The target is a transglutaminase from Betaproteobacteria: MLLIANWYATASPDLALLQQQLVARFGPARINLLHDWGRLVASASTLSDAEKLRRINDFFNQNIGFDDDRAIWQESDYWATPLETIGRGRGDCEDFAIAKYFSLQLAGVPVRKMRLIYVRASTPTATGTAQQAHMVLAYYANARAEPVLLDNLQGSIQPASRRRDLQPVFSFNGEGIYPGIAGTTTASAGPLGRLSRWERLLQRARSEGFH

The starting binder is a nanobody, numbered sequentially along its chain: QVQLQESGGGLVQPGSSLRLSCAASGFTFGNYNMHWVRQAPGKGPEWVSIINYDGDYTNYATSVKGRFSISRDNPSKTLYLQMNSLRPEDSAVYYCARPKGWRYPTDDADLEYYYRGQGTQVTVSS

Predicted complex (target, then binder):
């Protein structure tokens, strides 16, 4: 049928099946949010990357509640798929970044232009600075570009140079896992944790119909 | 100001060992992945090794794998490179390197991508 659609339609999840799964797992309360998400992805697919980024970033930041009990989530060893994040209506920083990544991929942003980046974030405190684990989504217009960052804790998409509070540690996309931002050195799997969470997430996303 | 100072280089015979050190200051050392990059006279720079911020991930160029070992001591803000079974082709200036930014480099050996020190000379000759 759709040779033109081979790079988009064959990878796209069936919204009716996503709705069935959402209702079965989380109840019917967020069906409208799922449909809003589906319309967003469909309408964004014909727009520039800049517009895709803006609209998808705004959708999640405006409609998903942030759960700042990050220590509890980190101990659970669990990263949510977009279906799970929409169904729950809340998530931590990893859940936001991951949901945006898959939504942008479905809207036609090539995987090679995106990295999920695990960072250490520095925040001022009364006694100095605190360091926290955080995750952001980076978009690279081309291989040498400074990326822009999608961050649930910031209302606007900013170039990475404006985020002096963040230090990259590892990055991920569907093509691999990289130490920091390394471009020519493919990271072998880290010994623990983050690789396992990423692999389990990819497996669940595939079972839900994400590719 | 990011400051990195390499030391421990010298003139040695083939088969010898050396341990390079790098003293870091002007940034929170334990928040950053660190690298070693080397440059021989008349050649372009060569990426050597990486260690992540807490030390639980390391990787090496194929030319040094099995002979070199990267490590760090975050309380003392010090990066190390243990170099064993040294060969004449290991002769170079060795740089301790911290990434400057978020750009996706086409070459991990590109020195413009890093803050680095002045380097320490390693010379392996008979």
């Amino acid at each position: 049928m759709l040779l033109i659609a081979n790079w988009y339609a064959t990878a796209s999840p069936d919204l009716a099946l996503l709705q069935q799964q959402l209702v079965a797992r989380f109840g019917p309360a967020r069906i409208n949010l799922l449909h809003d998400w589906g319309r967003l992805v469909a309408s964004a697919s014909t727009l520039s990357d800049a517009e895709k980024l803006r609209r998808i970033n705004d959708f999640f930041n405006q409609n998903i509640g942030f759960d700042d009990d990050r220590a509890i989530w980190q101990e659970s060893d669990y990263w949510a798929t977009p279906l799970e994040t929409i169904g729950r209506g809340r998530g931590d920083c990893e859940d936001f970044a991951i949901a945006k990544y898959f939504s942008l991929q479905l809207a036609g942003v090539p995987v090679r232009k995106m990295r999920l980046i695990y960072v250490r974030a520095s925040t001022p405190t009364a006694t100095g600075t605190a360091q926290q684990a955080h995750m952001v989504l980076a978009y690279y217009a081309n291989a040498r570009a400074e990326p822009v960052l999608l961050d649930n804790l910031q209302g606007s998409i900013q170039p990475a140079s404006r985020r002096r509070d963040l230090q990259p540690v590892f990055s991920f996309n569907g093509e691999g896992i990289y130490p920091g931002i390394a471009g020519t050195t493919t990271a072998s799997a880290g010994p623990l944790g983050r690789l396992s969470r990423w692999e389990r997430l990819l497996q669940r996303a595939r079972s839900e119909g994400f590719h | 100001q990011v400051q990195l100072q390499e030391s421990g280089g010298g003139l040695v015979q083939p088969g010898s060992s050396l341990r390079l050190s790098c003293a870091a200051s002007g940034f929170t050392f334990g928040n950053y992945n660190m690298h070693w990059v080397r440059q021989a006279p008349g050649k372009g720079p060569e990426w050597v090794s990486i260690i992540n911020y807490d030390g639980d991930y390391t990787n090496y160029a194929t030319s040094v794998k099995g002979r070199f070992s990267i490590s760090r001591d975050n309380p003392s803000k010090t990066l190390y490179l243990q170099m064993n079974s040294l060969r004449p082709e290991d002769s170079a200036v060795y740089y301790c390197a911290r990434p400057k930014g978020w750009r996706y480099p086409t070459d991990d050996a590109d020195l413009e991508y890093y803050y680095r020190g002045q380097g320490t000379q390693v010379t392996v000759s008979s």

All structures, and all judgments of whether a replacement strengthens or weakens binding, are computed rather than measured.

## Asn31 and Thr106

The nanobody receives Asn31→Trp in CDR1 and Thr106→Glu in CDR3, and predicted affinity falls. Asn31 hydrogen-bonds to target Arg120 and Gln131, while Thr106 only grazes target Thr184. The mutant cannot be placed reliably. A bulky indole may suit the polar site poorly, but neither replacement is tested alone.

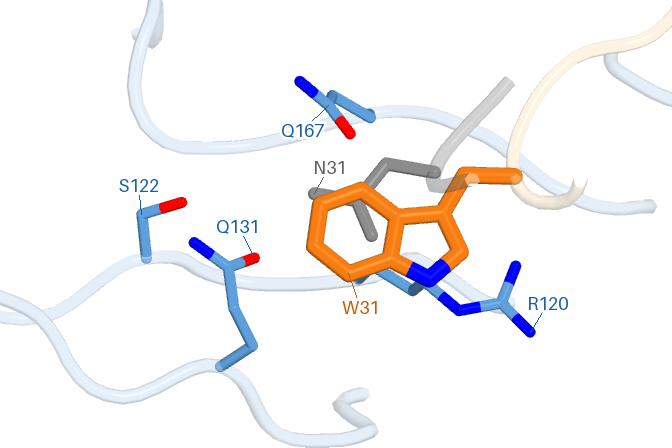
Asn31→Trp near target Arg120, Ser122 and Gln131, with the old side chain gray, the new one orange and target residues blue. Throughout, dashed lines are the polar contacts of just the one model drawn; only those that persist from model to model count as bonds in the text.

## Trp102 and Pro105

Together, Trp102→Tyr and Pro105→Tyr in CDR3 are predicted to be severely damaging. Trp102 sits in a hydrophobic pocket that includes target Ile117, Pro147, Leu149 and Leu166, and Pro105 rests against target Gly183. No dependable complex emerges for the mutant. A smaller ring may underfill the pocket, and losing proline may loosen the loop.

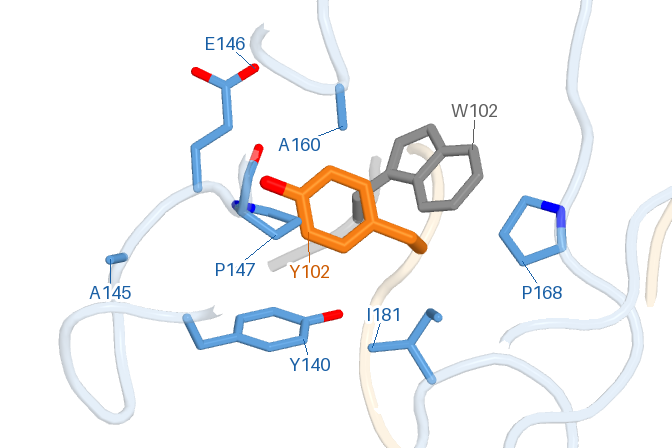
Trp102→Tyr, superimposed on the earlier design's pose, among target Tyr140, Pro147, Ala160 and Pro168.

## Trp102

With Trp102→Val alone, predicted affinity falls steeply. The mutant's position on the target is uncertain, but valine is probably too short to reach the pocket walls that the indole touches. Hydrophobic character alone appears insufficient.

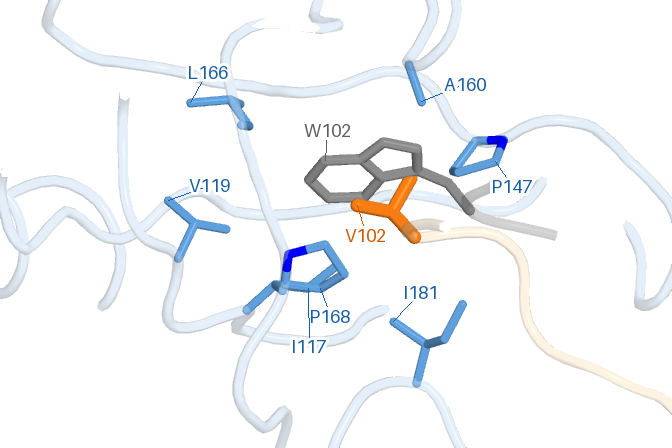
Trp102→Val among target Ile117, Pro147, Leu166 and Pro168.

## Gly30 and Tyr32

The CDR1 pair Gly30→Ser and Tyr32→His is predicted to be advantageous, and this mutant succeeds the starting design as the current lead. Serine, like glycine, only brushes target Arg120. Histidine makes scant contact with target Gln167, to which tyrosine was hydrogen-bonded, and binder Tyr104 loses contact with target Ala143. These contacts do not explain the gain.

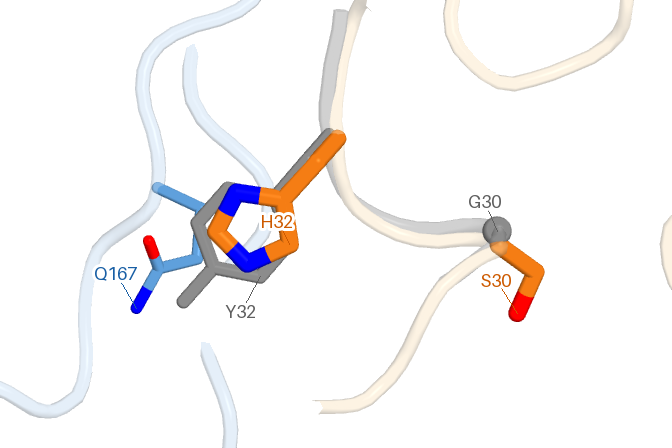
Tyr32→His and Gly30→Ser, shown with target Gln167.

## Tyr104

Predicted affinity rises sharply with Tyr104→Ile in CDR3, which is carried forward. In the preceding lead, tyrosine lies against target Arg115 and Tyr140 and hydrogen-bonds to the arginine. Isoleucine gives up that bond, keeps both neighbours and also reaches target Ile181. Elsewhere, binder Asn31 gains contact with target Gln167. The branched aliphatic chain seems to fit this surface well enough to outweigh the lost polar interaction.

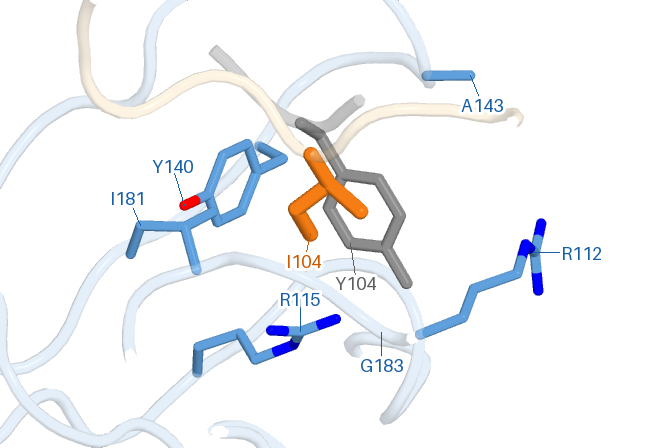
Tyr104→Ile beside target Arg115, Tyr140 and Ile181.

## Asn31 and Arg103

Combining Asn31→Gln with the CDR3 replacement Arg103→Asn is predicted to be highly damaging. Glutamine keeps the amide but loses the hydrogen bonds to target Arg120 and Gln131, perhaps because its extra methylene misplaces the group. Binder position 103 trades contact with target Ala145 and Glu146 for contact with Arg144 and a bond to its backbone. Binder Ile104 also parts from target Ile181. New contacts elsewhere apparently fail to compensate, and either replacement could be responsible.

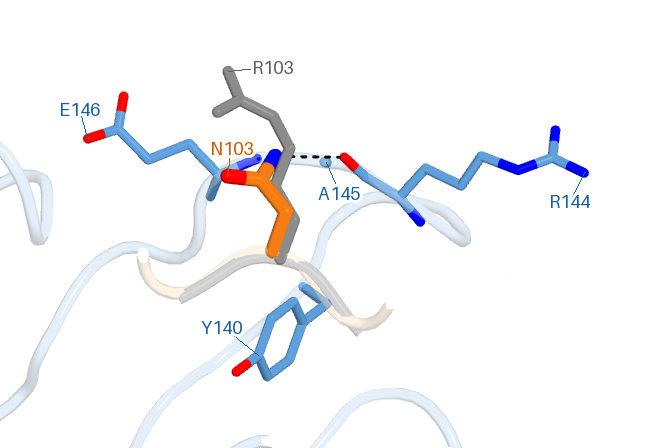
Arg103→Asn beside target Arg144, Ala145 and Glu146.

## His32 and Trp102

When His32→Gly accompanies Trp102→Arg, predicted affinity falls far below that of the current lead. Glycine removes a side chain that, in this lead, hydrogen-bonds to target Gln167. Arginine would bring a charge into the hydrophobic pocket, probably at a high cost in desolvation. Both explanations are tentative, since the mutant has no reliable bound structure.

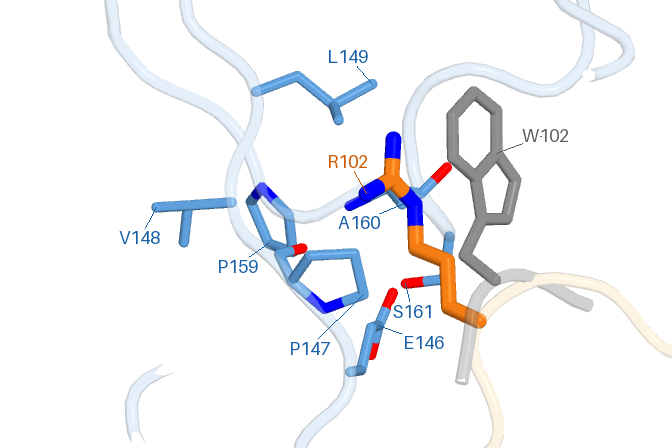
Trp102→Arg, overlaid on the earlier design's pose, near target Pro147, Leu149 and Ala160.

## Asn31 and Tyr57

Asn31→His with Tyr57→Leu in CDR2 is predicted to be damaging. Histidine leans on target Arg120 but lacks asparagine's hydrogen bonds. Leucine retains tyrosine's contacts with target Pro179, Gly190 and Pro191, exchanging Ala189 for Phe170. Binder Asn33 also shifts its hydrogen bond from the backbone of target Val169 to that of Pro168. Disturbed CDR1 bonding is a plausible cause, although the two effects cannot be separated.

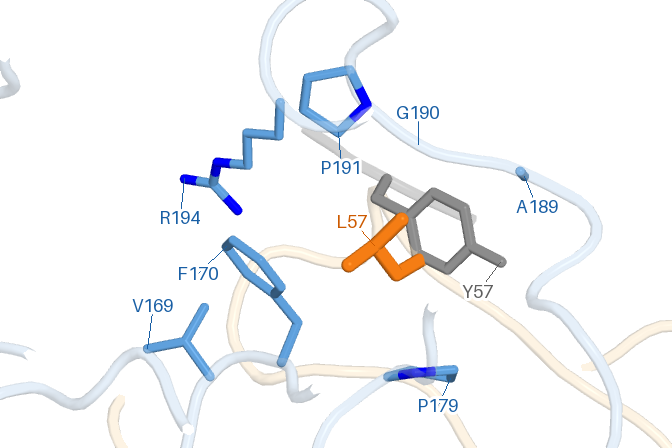
Tyr57→Leu near target Phe170, Pro179, Gly190 and Pro191.

## Trp102 in a new background

Trp102→Val, now made in the lead carrying Ile104, is predicted to be very damaging. Tryptophan here spans the pocket, including target Val119, whereas the valine mutant again yields no trustworthy complex. Gains elsewhere in the binder do not appear to make the large ring dispensable.

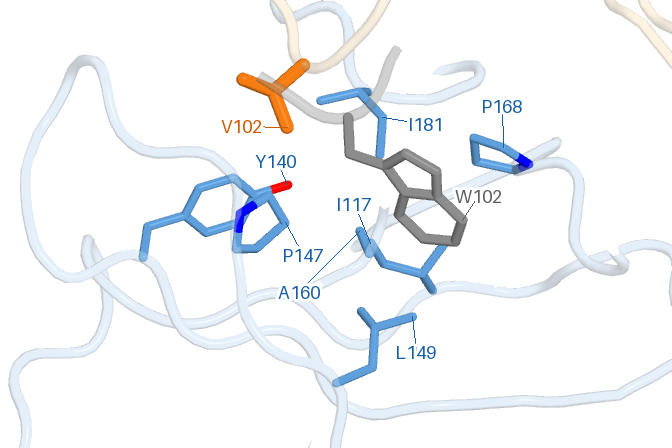
Trp102→Val, placed on the earlier design's pose, among target Ile117, Pro147, Leu149 and Pro168.

## His32

His32→Tyr restores the starting residue, and predicted affinity rises, making this mutant the current lead. Both rings touch and hydrogen-bond to target Gln167, so local contacts say little about the difference. Farther away, binder Asn59 gains a bond to the backbone of target Thr186, and binder Arg103 and Pro105 settle against target Arg144 and Gly183, respectively. The result hints that Ser30 drove the earlier CDR1 gain, though the background has since changed.

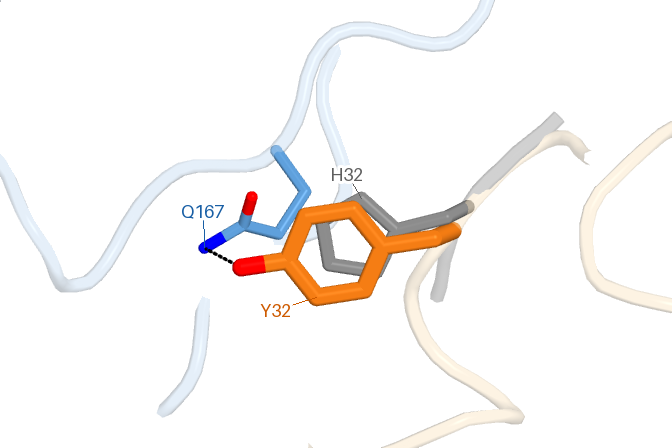
His32→Tyr beside target Gln167.

## Asp108

Predicted affinity falls sharply with Asp108→Asn in CDR3. Aspartate nestles into a target loop, hydrogen-bonding to the backbone of Gly183, Thr184 and Thr185 and to the threonine side chains. Asparagine only skims target Ala182 and Gly183, and binder Trp47 and Tyr57 lose contacts too. The loop probably needs a charged carboxylate to accept its hydrogen bonds. An amide of similar size turns one acceptor into a donor.

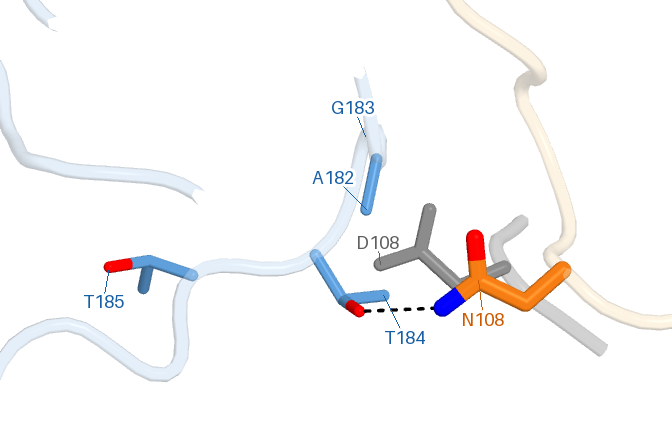
Asp108→Asn beside target Ala182, Gly183, Thr184 and Thr185.

## Arg103

The replacement Arg103→Phe is predicted to be strongly damaging. Arginine lies along target Arg144 and Ala145 and hydrogen-bonds to the Arg144 backbone. Phenylalanine still touches Arg144, but its ring cannot make that bond, which may account for the loss. A new salt bridge between binder Asp110 and target Arg144 does not rescue the mutant.

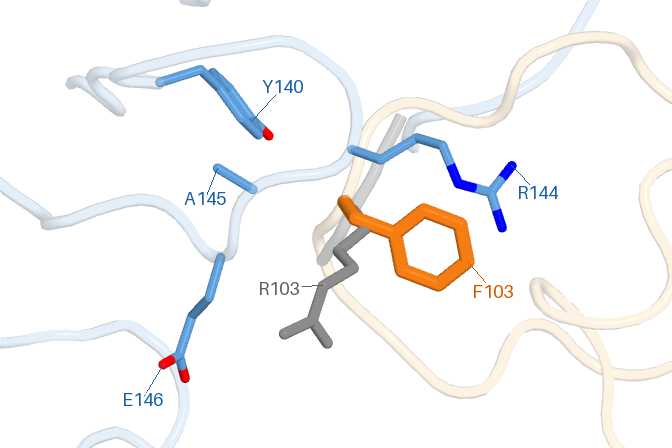
Arg103→Phe near target Tyr140, Arg144 and Ala145.

## Trp102 revisited

With Trp102→Glu, predicted affinity falls by a wide margin. The mutant cannot be positioned with confidence, but glutamate would offer a small, charged group to nonpolar walls that enclose an indole in the current lead. Together with the valine result, this suggests that the pocket needs a broad hydrophobic surface.

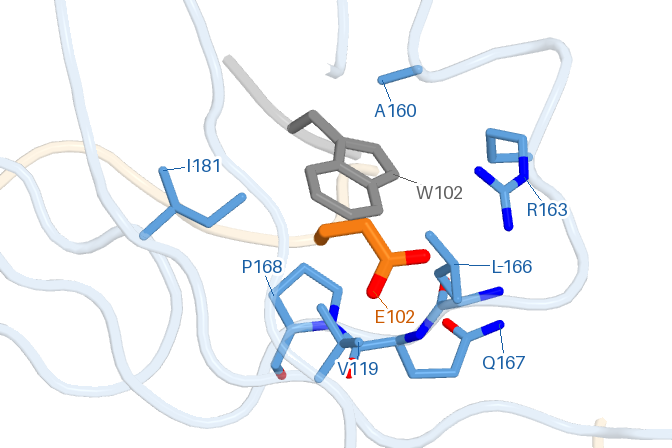
Trp102→Glu, superimposed on the earlier design's pose, near target Val119, Ala160, Leu166 and Pro168.

## Asn31

On its own, Asn31→Thr is predicted to be severely damaging. In the current lead, asparagine hydrogen-bonds to target Arg120, Ser122 and Gln131, whereas threonine makes only glancing contact with target Gln131 and Gln167. Binder Tyr57 also shifts, and binder Asn59 loses its bond to target Thr186. Since glutamine and histidine likewise fail to reproduce asparagine's bonds, the site seems to select for precise geometry as well as polarity.

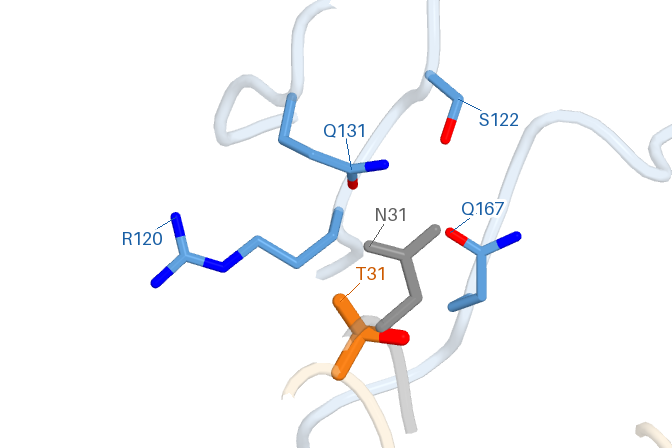
Asn31→Thr near target Arg120, Ser122, Gln131 and Gln167.

## Ile50 and Tyr53

Predicted affinity falls greatly when CDR2 receives Ile50→Pro and Tyr53→Phe. Position 50 still touches target Pro179, and position 53 still meets target Arg120 and Val169, so direct contacts leave the result unexplained. Binder Arg103, Pro105 and Asp108 each lose some packing. Proline may distort its strand and displace CDR3, but a role for the missing hydroxyl cannot be excluded.

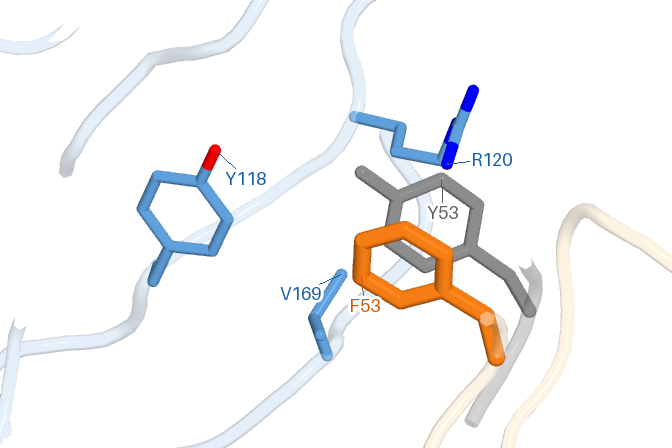
Tyr53→Phe beside target Tyr118, Arg120 and Val169.

## What the target favors

The best design carries Gly30→Ser and Tyr104→Ile, and its predicted affinity is far above that of the start: QVQLQESGGGLVQPGSSLRLSCAASGFTFSNYNMHWVRQAPGKGPEWVSIINYDGDYTNYATSVKGRFSISRDNPSKTLYLQMNSLRPEDSAVYYCARPKGWRIPTDDADLEYYYRGQGTQVTVSS

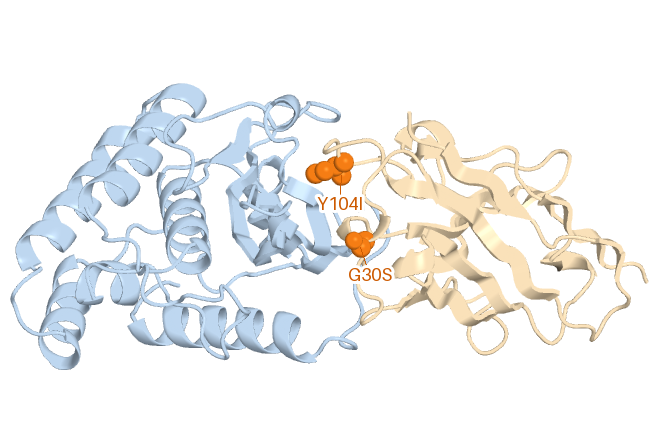
The final complex, with the target pale blue, the binder pale orange and the side chains that differ from the start as orange spheres.

The predictions favor an interface built around the binder's CDR3. Trp102 fills the hydrophobic pocket, Arg103 bonds to the target backbone, Ile104 supplies compact nonpolar contact, and the Asp108 carboxylate engages the target's Gly183–Thr185 loop. In CDR1 they favor the short amide of Asn31 and the ring of Tyr32, with Ser30 a likely but unexplained benefit. In CDR2, Ile50, Tyr53 and Tyr57 provide hydrophobic and aromatic support, although they were varied only in paired replacements.

The same predictions argue against smaller or charged side chains at binder position 102, a neutral amide at 108, a nonpolar ring at 103, and changes of length or shape at 31.